# Substitutions in a minibinder against a Rhodococcus sensory box protein

The target is a sensory box protein from Rhodococcus.

Target sequence: MSSSSVSAISGAHYRSLIHNVNMPVIVHKSDDHVVDVNRAFADLLGYSLPEARTLGPRQFVHPSLIEEHNRGHTQLINGEQLGLSADVDLVRKDGGVIRVKVNKSVARHNAETVVMTVIEGVAQLG

Starting minibinder: SRRIRVRVLRFRVGGSIVEVYMPPLGRVSPEERARLQRRLGHDMAHLLAPDVPPEDIELVEEEEIEVEANGQ

All structures and all changes in binding described here are computed predictions, unconfirmed by measurement.

## V18E

What happens when Val18, on the binder's second strand, becomes glutamate?

Prediction: The predicted affinity falls. Glutamate keeps valine's contact with target His109 and adds a hydrogen bond to it, but binder Val13 and Ser16 both lose their hold on that histidine. The new bond apparently does not repay the disturbance around it. The starting design remains the parent, the design on which the next candidate is built.

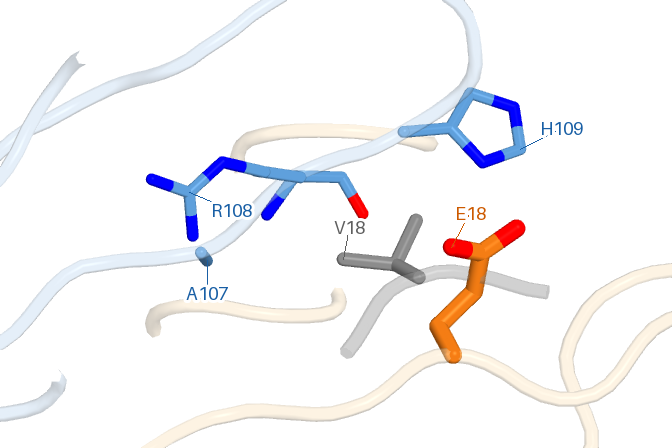
V18E is shown beside target Ala107, Arg108 and His109, with the old side chain gray, the new one orange and target residues blue. Dashes in these pictures mark polar contacts in a single prediction; some don't hold up in repeat predictions, and the text doesn't count them.

## Y21W

How does the binder fare with tryptophan in place of Tyr21, on the same strand?

Prediction: The predicted effect is negative, and tyrosine stays. Tryptophan preserves the contact with target Leu82 and the backbone hydrogen bond with target Val106, and now also leans on that valine. Elsewhere, hydrogen bonds appear while binder Val13 and Leu36 lose contacts. These mixed changes offer no clear explanation.

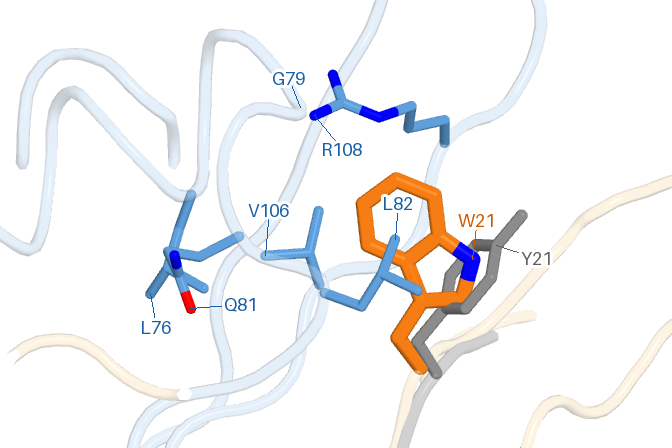
Y21W is shown with nearby target residues, including Leu82, Val106 and Arg108.

## S16R

What does arginine do in place of Ser16, on the binder's second strand?

Prediction: Predicted affinity decreases, so the parent keeps serine. Serine forms a hydrogen bond with target His109, whereas arginine only rests against it. The backbone of binder Leu48 also loses its bond to that histidine. A short hydroxyl side chain may fit this polar arrangement better than a long, charged one.

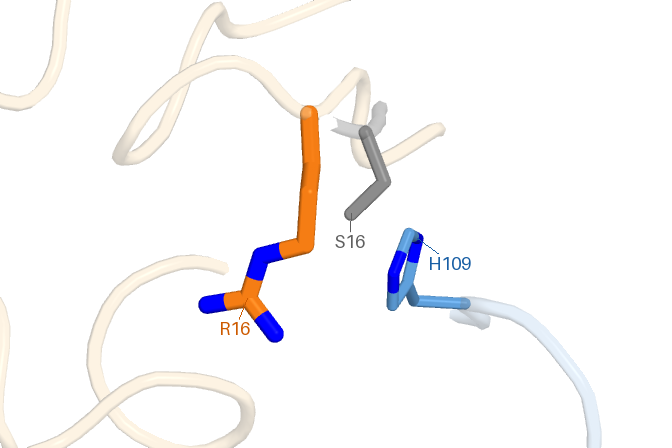
S16R is shown next to target His109.

## V6A

What follows from trimming Val6, on the binder's first strand, to alanine?

Prediction: Predicted affinity falls, and the candidate is set aside. Valine only grazes target Leu82, and alanine makes no lasting contact. So small a loss hardly explains the result. Valine generally favors strands more than alanine does, so it may help by supporting the binder's own fold.

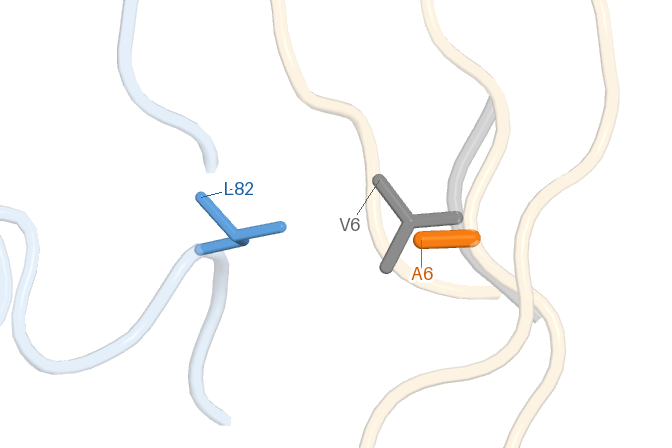
V6A is shown with target Leu82.

## V18R

How does a positive charge fare at binder position 18?

Prediction: Predicted affinity falls sharply, and Val18 is retained. Like glutamate, arginine hydrogen-bonds to target His109 while binder Val13 and Ser16 lose their contacts with it. The backbone bond between binder Glu19 and target Arg108 also disappears. This loss of pairing between the two proteins' strands may explain the larger penalty.

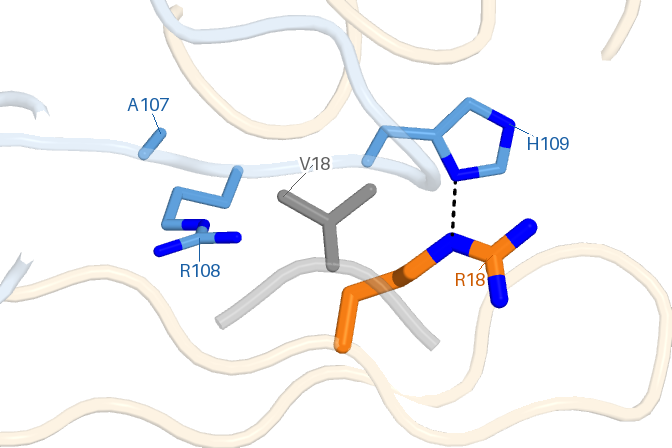
V18R is shown alongside target Ala107, Arg108 and His109.

## M44S

What happens when Met44, in the binder's helix, becomes serine?

Prediction: The predicted effect is negative, leaving the parent as it was. Methionine lies across a strand surface formed by target Ser105, Val106, Ala107, Val114 and Met116. Serine only brushes Ala107 and Met116 there, and is probably too short to fill the space between helix and sheet.

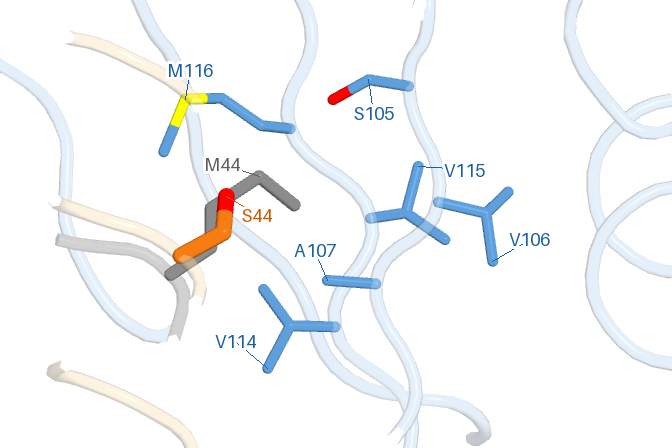
M44S is shown with target Ser105 to Ala107 and Val114 to Met116.

## M44N

What if binder Met44 becomes asparagine instead?

Prediction: There is a large decrease in predicted affinity, so methionine stays. Asparagine hydrogen-bonds to target Ser105 and touches target Ala107 and Met116, but gives up target Val106 and Val114. A short polar group may be costly on this largely nonpolar surface, though the contacts do not explain why it fares worse than serine.

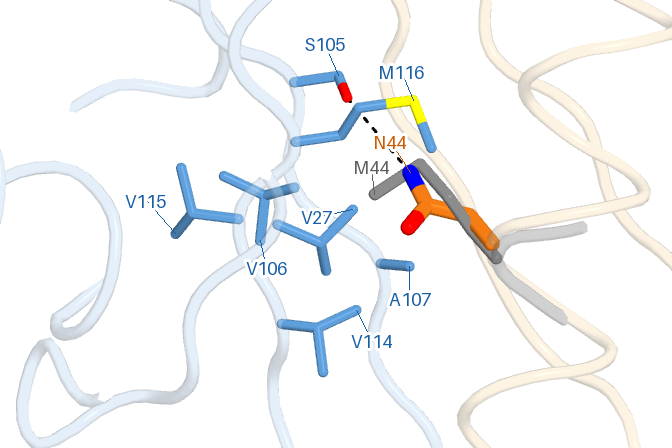
M44N is shown among target residues including Ser105, Ala107, Val114 and Met116.

## L47A

What is the effect of shortening Leu47, in the binder's helix, to alanine?

Prediction: Predicted affinity decreases, and the substitution is dropped. Leucine sits against target Tyr14 and Val35, while alanine makes only glancing contact with target Val35 and Val114. Binder Pro54 picks up a contact with target Tyr14, but this seems not to replace leucine's nonpolar bulk.

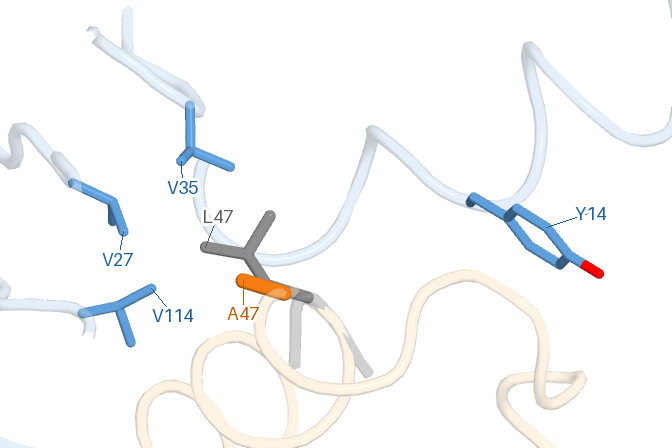
L47A is shown with target Tyr14, Val27, Val35 and Val114.

## D43Y

How does the binder fare when Asp43, in its helix, becomes tyrosine?

Prediction: Predicted affinity rises sharply, and this candidate becomes the parent. Aspartate touches target Tyr14 and Leu17. Tyrosine keeps these contacts, extends to target Ile18 and hydrogen-bonds to target Asp36. Binder His42 and Pro54 also engage target Tyr14, although binder Leu36 loses target Val21 and Met23.

The ring probably suits the nonpolar side chains of the target's helix better than a carboxylate, which is costly to remove from water. Its hydroxyl can also donate a hydrogen bond to an acidic group that aspartate would tend to repel.

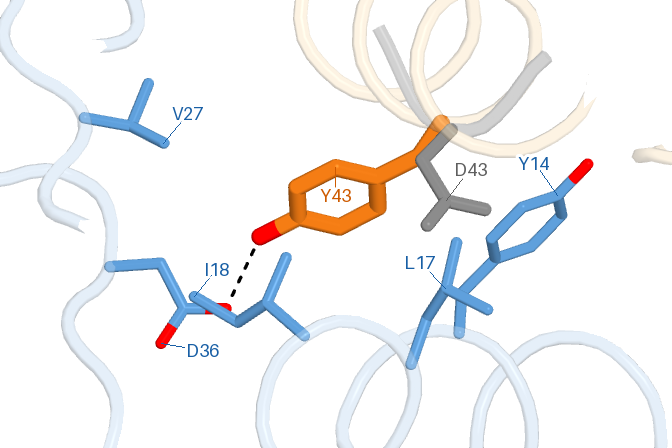
D43Y is shown with target Tyr14, Leu17, Ile18, Val27 and Asp36.

## M22N

With Tyr43 in the parent, what does asparagine do in place of Met22, on the binder's second strand?

Prediction: Predicted affinity is about the same, and Met22 stays. Methionine's packing against target Ser105 gives way to a hydrogen bond with that residue, while binder Met44 loses touch with target Ser105 and Val106. The polar gain and the packing losses may roughly cancel.

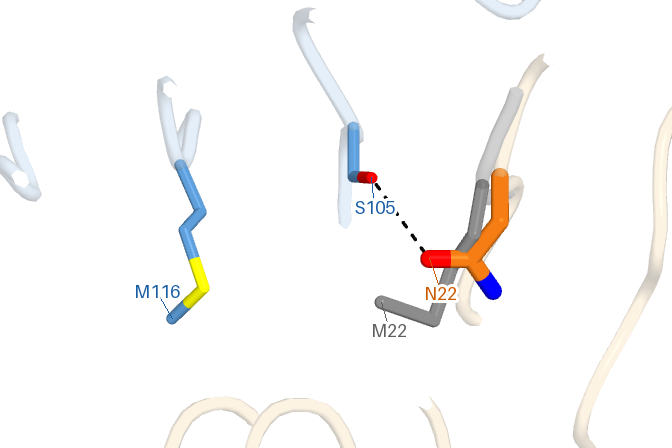
M22N is shown beside target Ser105 and Met116.

## M44R

What happens when arginine replaces Met44 in the binder's helix?

Prediction: The predicted effect is negative, and the parent is unchanged. Arginine reaches target Ala107, Val114 and Met116 and hydrogen-bonds to target Ser105, but loses target Val106. Since much of the packing survives, the likely cost is placing a charge against a mostly nonpolar patch.

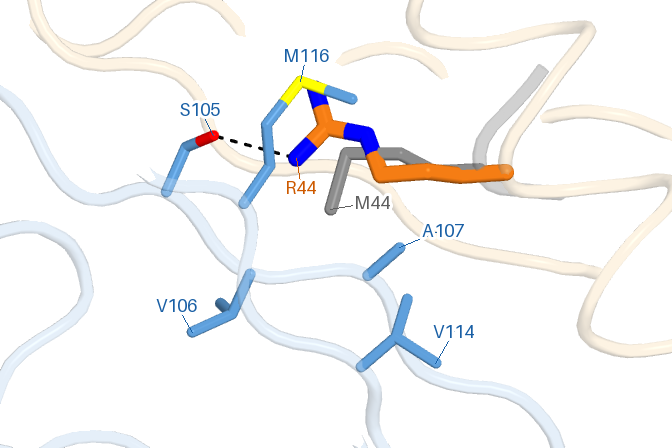
M44R is shown with target Ser105, Val106, Ala107, Val114 and Met116.

## M44Q

How does glutamine fare at binder position 44?

Prediction: Predicted affinity holds roughly steady, and the parent keeps methionine. Glutamine hydrogen-bonds to target Ser105 and lies against target Ala107 and Met116, without methionine's contacts to target Val106 and Val114. Asparagine has the same partners, so contacts alone do not separate the amides. Glutamine may be tolerated because it is uncharged and close to methionine in length, though asparagine is tested on a different parent.

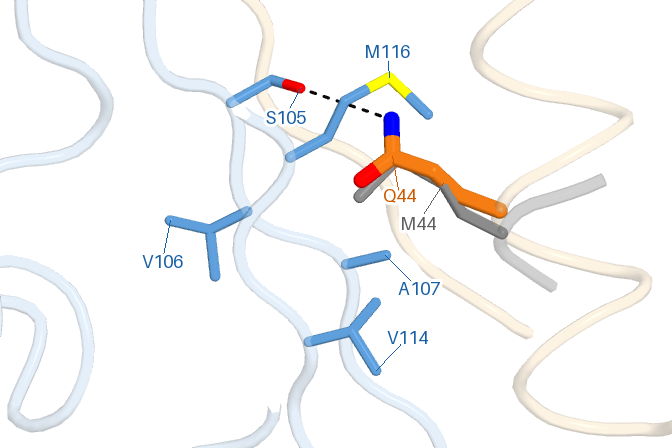
M44Q is shown facing target Ser105 to Ala107, Val114 and Met116.

## H46W

What follows from replacing His46, in the binder's helix, with tryptophan?

Prediction: The predicted effect is neutral, and the substitution is not kept. Histidine touches target Tyr14, whereas tryptophan finds no stable partner on the target. The lost contact seems dispensable, perhaps because binder His42 and Tyr43 also meet that ring.

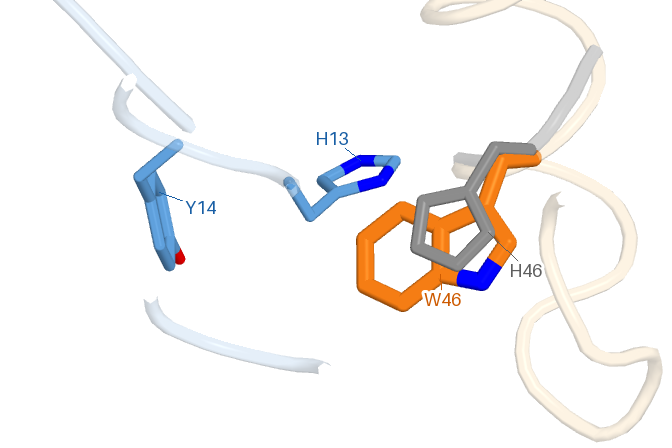
H46W is shown near target His13 and Tyr14.

## N70E

What does glutamate do in place of Asn70, in the loop at the binder's end?

Prediction: Predicted affinity hardly moves, so Asn70 remains. Both side chains merely skim target Gln75 and Gln81. The added charge gains no firm partner and probably stays largely in water.

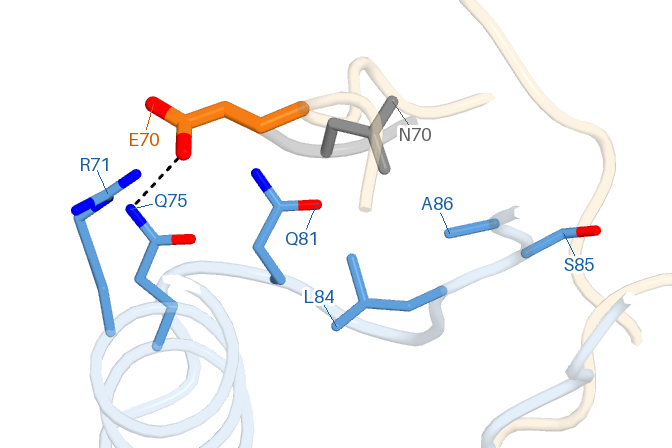
N70E is shown with target residues including Arg71, Gln75 and Gln81.

## L48F

What if Leu48, in the binder's helix, becomes phenylalanine?

Prediction: There is little change in predicted affinity, and leucine stays. The ring retains contact with target Ala107, Arg108, His109, Glu112 and Val114, but contact with target Thr113 and the backbone bond to target His109 are lost. The site appears to accept either bulky nonpolar side chain.

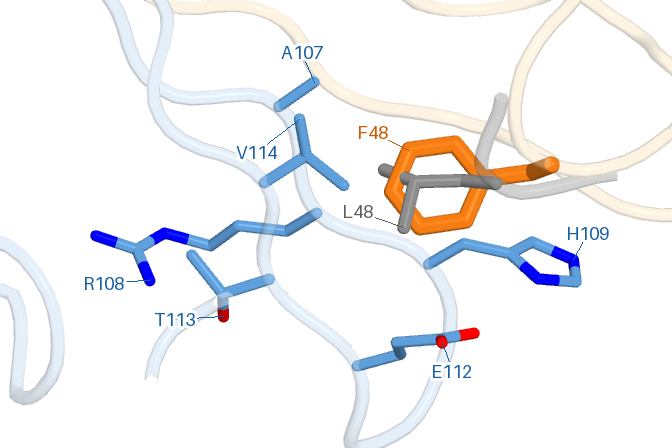
L48F is shown with target Ala107 to His109 and Glu112 to Val114.

## P53S

How does the binder respond when its loop residue Pro53 becomes serine?

Prediction: Predicted affinity is essentially unchanged, and the parent keeps proline. Neither residue makes a sustained contact with the target, and proline's rigidity seems to matter little to the interface here.

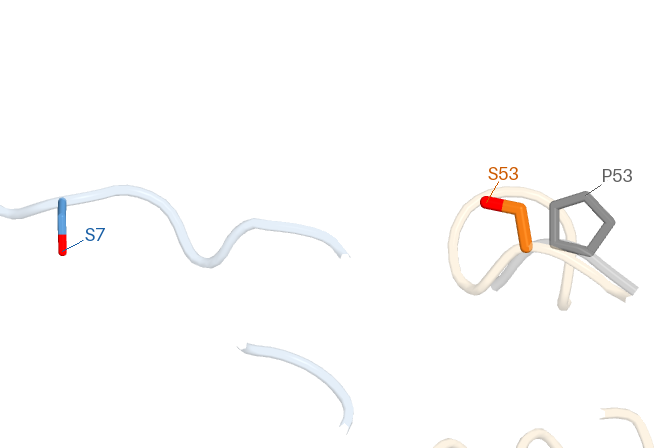
P53S is shown with target Ser7.

## H42A

What happens when His42, in the binder's helix, is cut back to alanine?

Prediction: The predicted effect is neutral, and His42 is retained. Histidine lies against target Tyr14 and hydrogen-bonds to it, while alanine scarcely reaches it. These contacts first appear with D43Y, so tolerance of their loss suggests they are not the main source of that predicted gain.

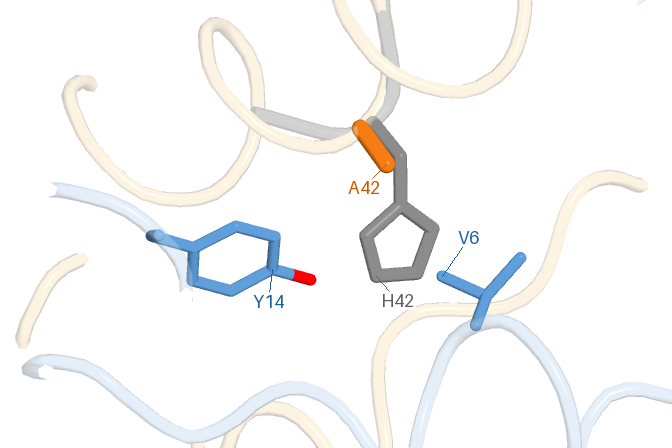
H42A is shown beside target Val6 and Tyr14.

## V13A

What is the effect of alanine in place of Val13, on the binder's first strand?

Prediction: Predicted affinity stays about level, and the parent keeps valine. The contact with target His109 disappears, and binder Tyr21 no longer rests against target Val106. Several candidates with lower predicted affinity also lose the Val13 contact, but this result suggests that its loss alone does not explain them.

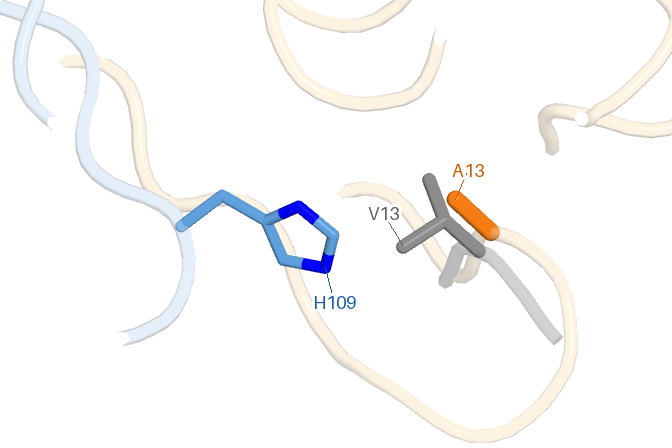
V13A is shown with target His109.

## A69N

What does asparagine do in place of Ala69, in the loop at the binder's end?

Prediction: Predicted affinity increases, and this candidate becomes the parent. Alanine only brushes target Gln81, whereas asparagine settles against target Ser85 and hydrogen-bonds to its backbone. Binder Ile4 gains contact with target Leu84, binder Val67 meets target Leu82, and the backbone of binder Glu68 bonds to target Gln81. Binder Pro23 and Leu25 give up some contacts. The amide plausibly anchors the binder's tail to a target strand, helping nearby residues engage.

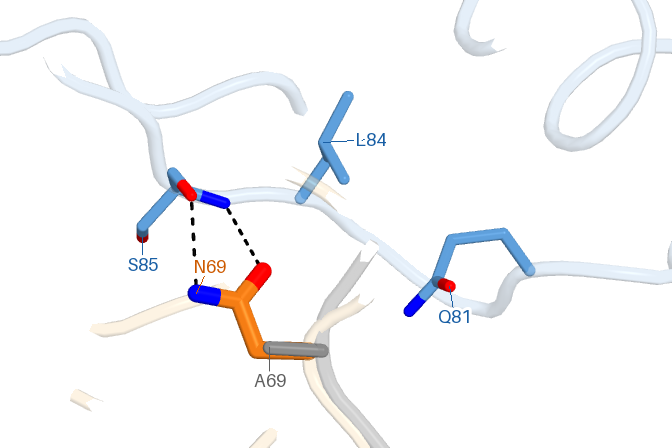
A69N is shown with target Gln81, Leu84 and Ser85.

## D43Y/A69N

The best design overall carries D43Y/A69N. Its predicted affinity is far higher than that of the starting design, and its interface is modelled with confidence.

Final sequence: SRRIRVRVLRFRVGGSIVEVYMPPLGRVSPEERARLQRRLGHYMAHLLAPDVPPEDIELVEEEEIEVENNGQ

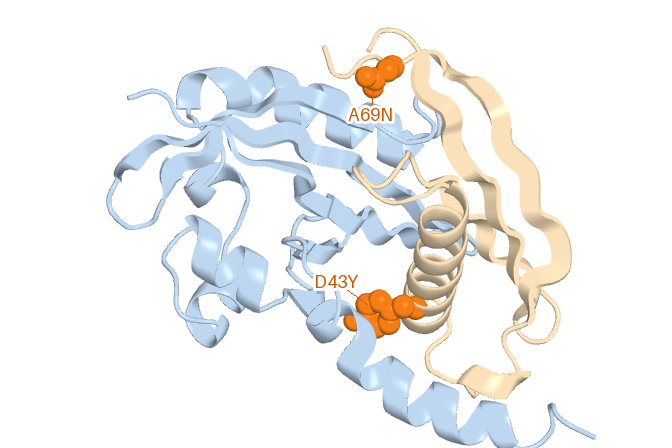
The whole complex is shown with the target pale blue, the binder pale orange and the D43Y/A69N side chains as orange spheres.

## What does this target want from a binder?

The predictions favor a binder that pairs a strand with the target's sheet and lays a helix over the adjoining nonpolar surface. The backbones of binder Glu19 and Tyr21 pair with target Arg108 and Val106, while the compact binder residues Ser16 and Val18 suit the surroundings of target His109.

On the binder's helix, the predictions favor tyrosine at position 43, with its ring against target Tyr14, Leu17 and Ile18 and a hydrogen bond to target Asp36. Binder position 44 suits a long, uncharged side chain, methionine or glutamine. Position 47 prefers leucine to alanine, and position 48 accepts leucine or phenylalanine. In the binder's tail, asparagine at position 69 is favored, where it reaches the backbone of target Ser85.

In the binder, the predictions argue against either charge at position 18, arginine at 16 or 44, short polar residues at 44, tryptophan at 21, and alanine at 6 or 47. The substitutions tried at positions 13, 22, 42, 46, 53 and 70 make little difference. An added hydrogen bond is a poor guide by itself: in these candidates, predicted affinity rises only when it comes with new packing.